# Nanobody substitutions at the surface of a PqqD family protein

The target is a PqqD family protein from Actinomycetes.

Target sequence: MTIEQAPVRTVYALEPDVRIRPLPEWAGALVYTPHSPDLHYLNTTAWTVLELCPGRTRDELAEAFVEFVGDTGVEPEQARELLADTVATLRKQHIIAETG

Starting nanobody, numbered sequentially along the chain: QVQLVESGGGLVQAGGSLRLSCAASGRTSSTIILGWFRQAPGKERDIVAAIMVPVGSTYYADSVKGRFTISRDNAKNTVYLQMNSLKPEDTAVYYCNAKTMSEDLDTAEDSWGQGTQVTVSS

All structures and outcomes here are computed rather than measured, so every effect on binding is a prediction.

## CDR3 and its neighbouring loops

The first mutant combines S102->R, D106->S and A108->S in CDR3 and ranks worse than the starting design, which remains the baseline. The original residues only graze the target: S102 at target T72, D106 at target N43 to T45, and A108 at target A27 and T44. The mutant cannot be placed reliably, and these light contacts do not explain the loss.

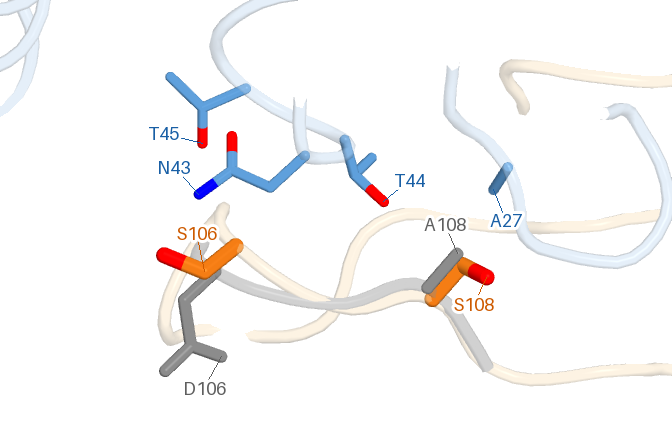
D106->S and A108->S near target A27, N43, T44 and T45, with old side chains gray, new ones orange and target residues blue. These views use one predicted model apiece and draw its polar contacts as dashes; the description keeps to bonds found in a majority of the models.

M52->D, in CDR2, gives a far poorer predicted binder. The methionine lies against target P22 and W47, whereas the mutant has no dependable pose. A short, charged aspartate is probably ill suited to covering these nonpolar rings.

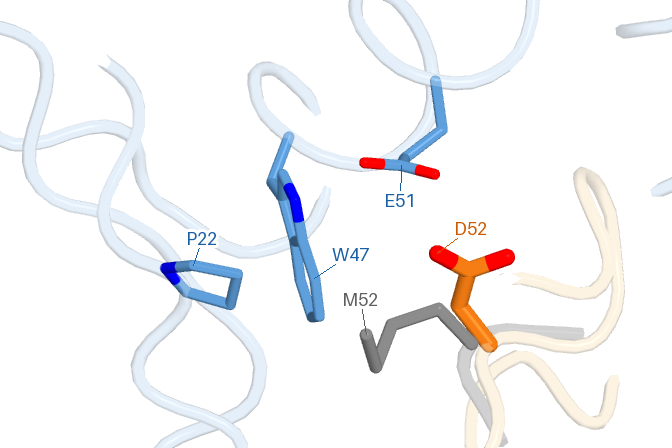
M52->D, overlaid on the baseline pose, with target P22, W47 and E51.

With M52->K and the CDR3 substitutions M101->N and A108->S, the modelled interaction gets much weaker. Polar residues replace both the methionine at target P22 and W47 and the one at target T44, T45 and F68. Lost hydrophobic contact is a plausible cause, but the pose is uncertain and no substitution is isolated.

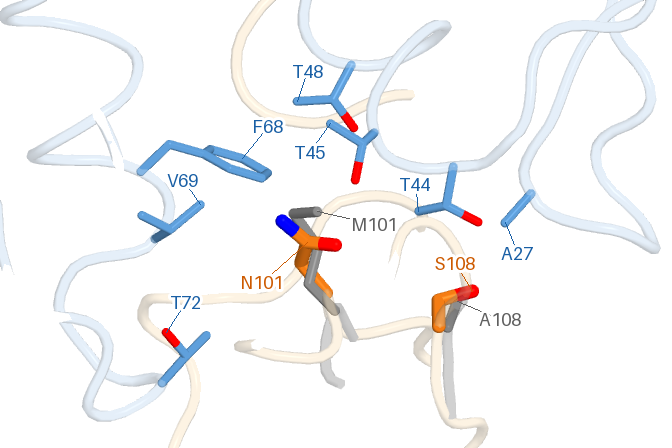
M101->N and A108->S, overlaid on the baseline pose, near target A27, T44, T45 and F68.

Combining T28->N and S29->T in CDR1 with L105->V in CDR3 ranks worse. In the baseline, T28 and S29 hydrogen-bond to target D71, and L105 nestles among target V69, T72, V74 and L82. Valine may be too short for that patch, though without a trustworthy pose the CDR1 changes are equally suspect.

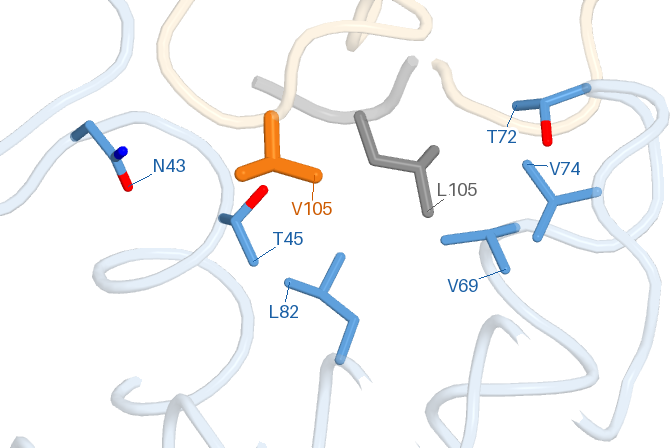
L105->V, overlaid on the baseline pose, among target T45, V69, T72, V74 and L82.

D106->H leaves the ranking essentially unchanged and is not kept. Histidine skims target T44, T45 and L82, staying as peripheral as the aspartate, while binder M101 loses its contact with target T45.

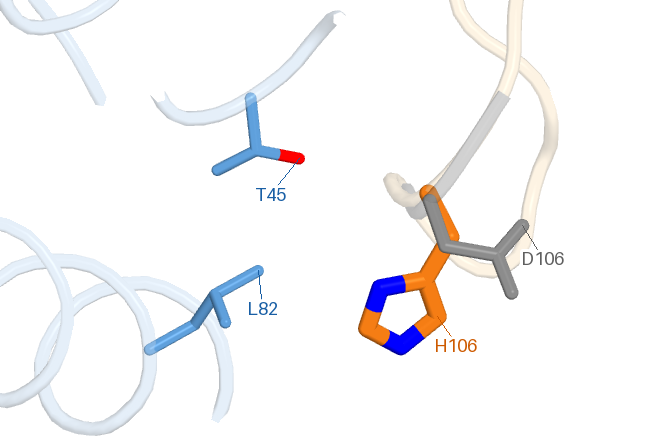
D106->H beside target T45 and L82.

## CDR2 and the flanking contacts

Together, I33->M in CDR1 and P54->I in CDR2 make a far better predicted binder, which becomes the baseline. I54 keeps the proline's contacts with target E51, L52 and F68 and adds target T48, while binder S30 settles against target F68. M33 retains target P24 but gives up A27 and W47. The contacts suggest that fuller packing at position 54 drives the gain, although the two substitutions are not separated.

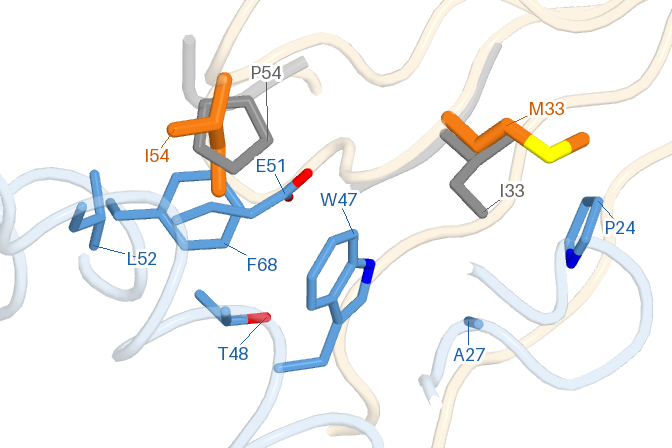
P54->I and I33->M with target P24, W47, T48, E51, L52 and F68.

The mutant carrying I54->S and D106->Y ranks far worse. Serine hardly reaches target E51 and L52 and lets go of T48 and F68, and binder S30 loses its backbone hydrogen bond to target F68. Y106 stays at the margin, so removal of the isoleucine's nonpolar bulk is the likelier cause.

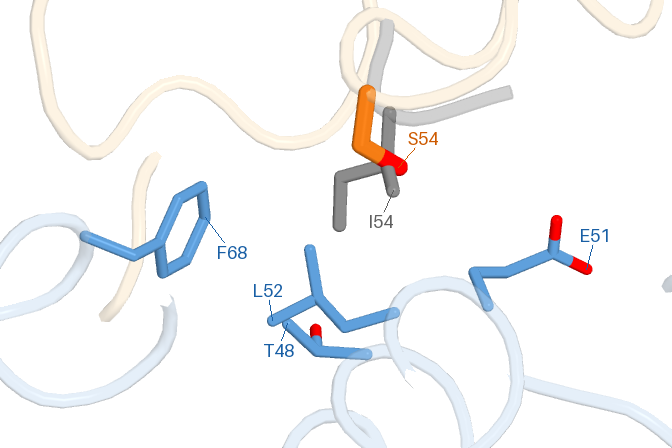
I54->S facing target T48, E51, L52 and F68.

With T28->G in CDR1 plus E103->R and D106->N in CDR3, the modelled interaction gets stronger, and all three are carried forward. R103 hydrogen-bonds to the backbone of target T72, which the glutamate only brushes. N106 remains peripheral, and binder positions 27 to 29 shed several contacts with target D71. The new bond may help, as may removing negative charge near an acidic surface, but the contributions cannot be told apart.

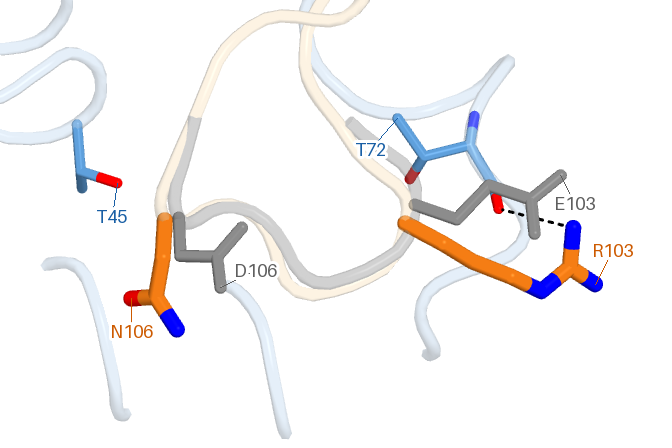
D106->N and E103->R with target T45 and T72.

V55->Y, in CDR2, is a poorer predicted binder. Both side chains rest against target E51, so the contacts offer no explanation.

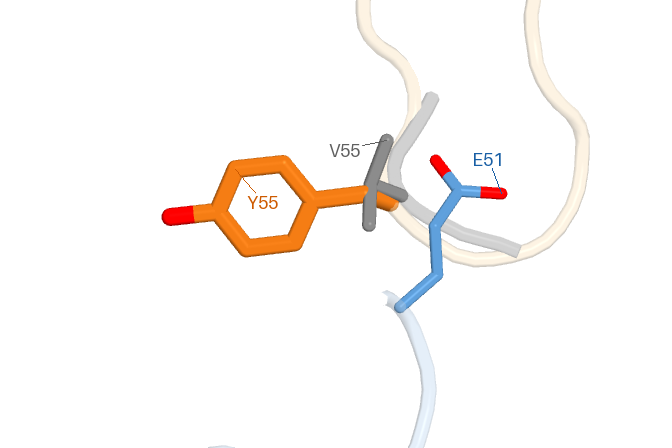
V55->Y next to target E51.

I54->K weakens the modelled interaction. Lysine still meets target L52 and F68 but loses T48 and E51, and a new salt bridge between binder R27 and target D71 does not compensate. Despite the nearby glutamate, the site appears to prefer a branched nonpolar side chain to a positive charge.

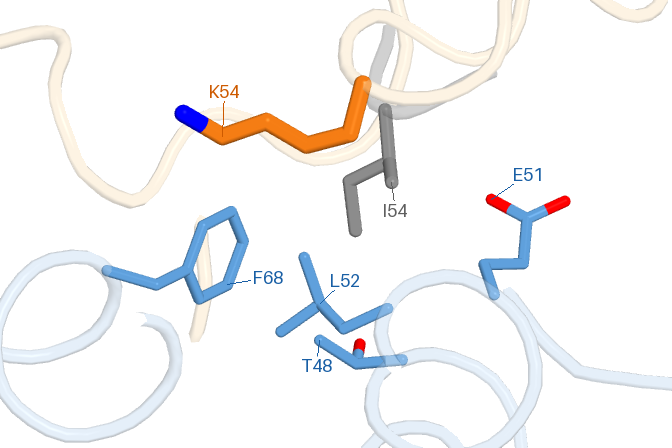
I54->K among target T48, E51, L52 and F68.

## The surface around target P24 and W47

M33->V, in CDR1, ranks better and joins the baseline. Valine contacts target W47 as well as P24, while binder A50 gains contact with target P24 and binder M52 with target P22. The original isoleucine also reaches the tryptophan, suggesting that a compact, beta-branched residue fits here more neatly than methionine.

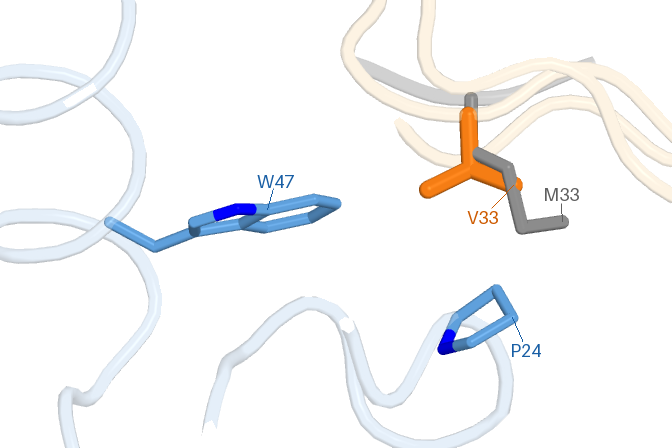
M33->V with target P24 and W47.

Predicted binding holds steady with Y59->F in CDR2, and the tyrosine is retained. Either ring lies against target P24, so the hydroxyl seems dispensable.

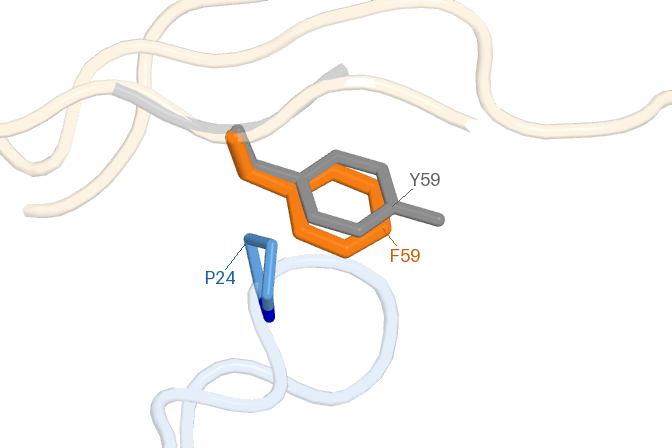
Y59->F beside target P24.

I32->L, in CDR1, ranks level with the baseline and is not adopted. Leucine keeps target W47 and T48 and adds F68, while binder M101 loses target T45. These small shifts may cancel.

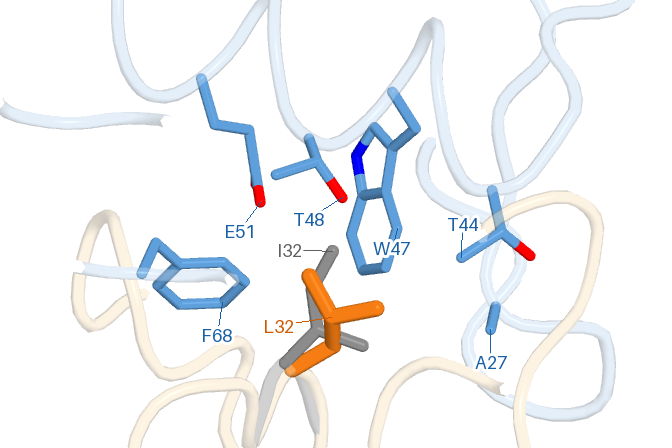
I32->L surrounded by target T44, W47, T48 and F68.

## CDR1 and CDR3 along the target helices

The CDR1 set R27->K, G28->N and T31->H yields a poorer predicted binder. K27 makes closer contact with target D71, while positions 28 and 31 remain marginal. Binder S29 trades its bond to the backbone of target D71 for one to the side chain, and binder S30 loses its backbone bond to target F68. Disturbing these main-chain anchors may account for the decline.

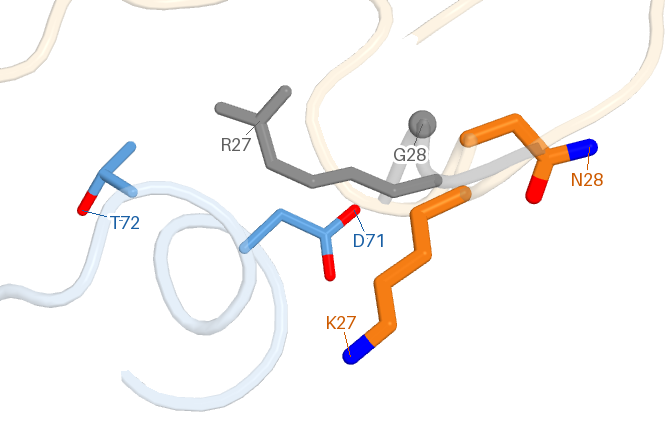
R27->K and G28->N near target D71 and T72.

R103->P makes no appreciable difference to the ranking, and arginine stays. Proline forfeits the hydrogen bond to target T72 and only brushes target T72 and V74. That bond therefore seems unlikely to explain the earlier gain by itself.

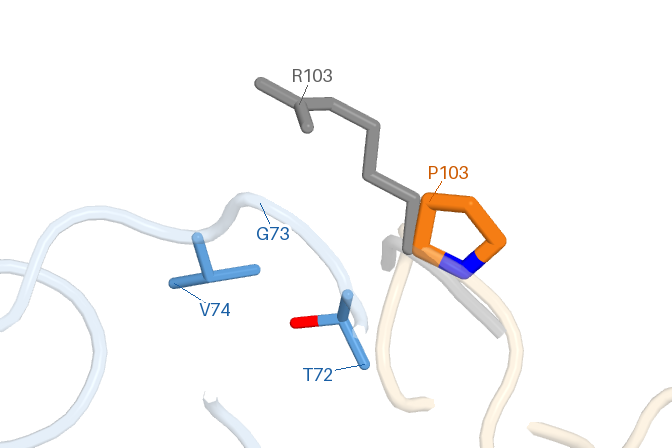
R103->P alongside target T72, G73 and V74.

When T31->E in CDR1 accompanies K99->Q and T107->P in CDR3, the modelled interaction gets weaker. Q99 exchanges the lysine's contact with target E25 for a hydrogen bond to the backbone of target P24 and a contact with target A27. Binder positions 31 and 107 remain peripheral, but S29 and S30 lose bonds to the target backbone around F68 and D71. Both that loss and a more negative charge could contribute.

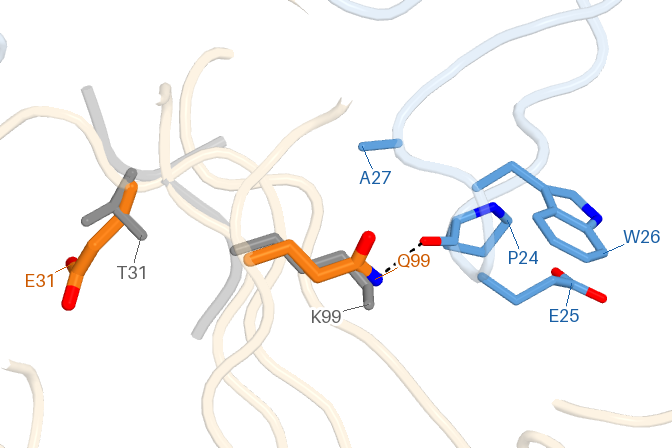
K99->Q and T31->E, shown with target P24, E25, W26 and A27.

The CDR3 mutant with R103->K, L105->M and T107->N ranks about the same, leaving the baseline in place. K103 lacks the bond to target T72, and N107 is as marginal as the threonine. M105 loses target V74 but preserves the backbone bond to target T45 and contacts with target F65, V69, T72 and L82, apparently standing in adequately for leucine.

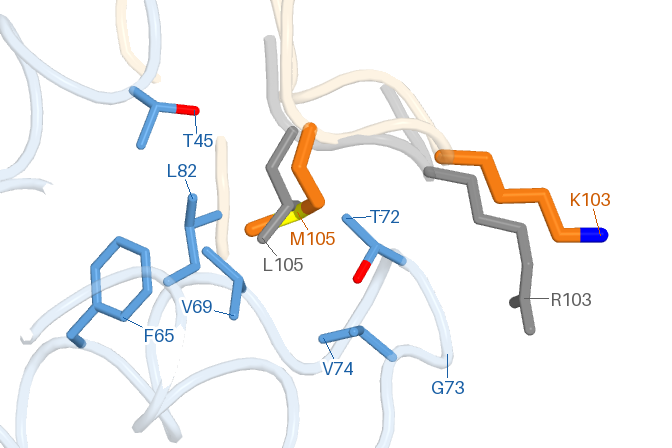
L105->M and R103->K with target T45, F65, V69, T72, V74 and L82.

L105->H gives a comparable predicted binder and is not carried forward. Histidine loses target F65 and V69 but adds hydrogen bonds to target T45 and T72, and binder N106 bonds to target N43. The polar gains may offset the reduced packing.

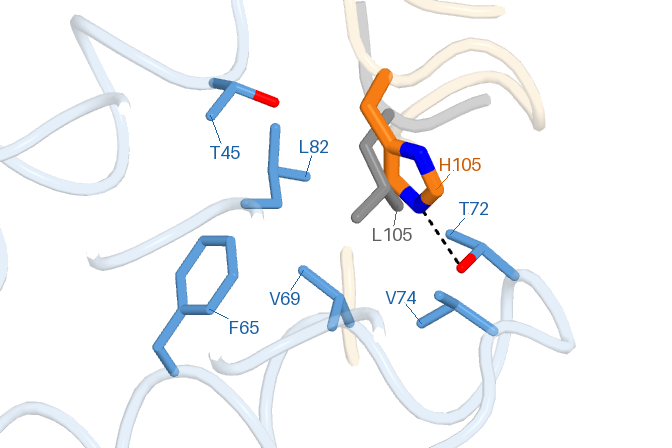
L105->H among target T45, F65, V69, T72, V74 and L82.

## The interface as a whole

The best design carries T28->G, I33->V, P54->I, E103->R and D106->N. It ranks far better than the start, and its interface is modelled with confidence.

Final sequence: QVQLVESGGGLVQAGGSLRLSCAASGRGSSTIVLGWFRQAPGKERDIVAAIMVIVGSTYYADSVKGRFTISRDNAKNTVYLQMNSLKPEDTAVYYCNAKTMSRDLNTAEDSWGQGTQVTVSS

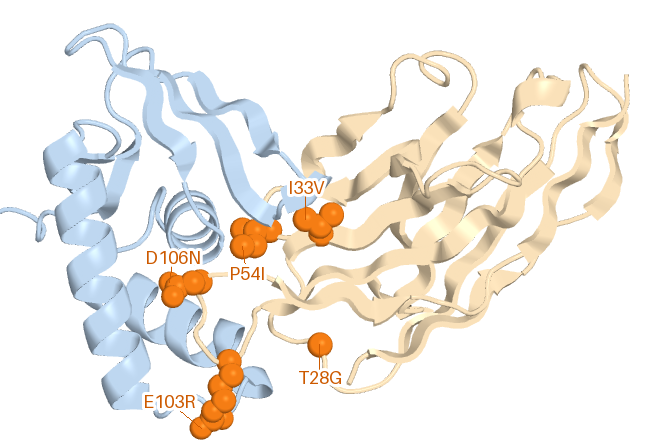
The final complex, with the target pale blue, the binder pale orange and side chains that differ from the start as orange spheres.

The predictions favor a nonpolar centre on the binder: isoleucine at 54 against target T48, E51, L52 and F68, methionine at 52 over target P22, P24 and W47, and a compact valine at 33 against target P24 and W47. Binder S29 and S30 supply hydrogen bonds to target F68 and D71, while M101 and L105 cover the helical surface around target T45 and V69. Position 105 accepts leucine, methionine or histidine, position 32 isoleucine or leucine, and position 59 tyrosine or phenylalanine. Binder positions 103 and 106 tolerate varied side chains.

The models disfavor charge at binder position 52, lysine at 54 and tyrosine at 55. Serine at 54, asparagine at 101 and valine at 105 are suspect, though each appears only alongside other substitutions. Changes that break the backbone bond between binder S30 and target F68 are also best avoided, since every mutant seen to lose it ranks worse.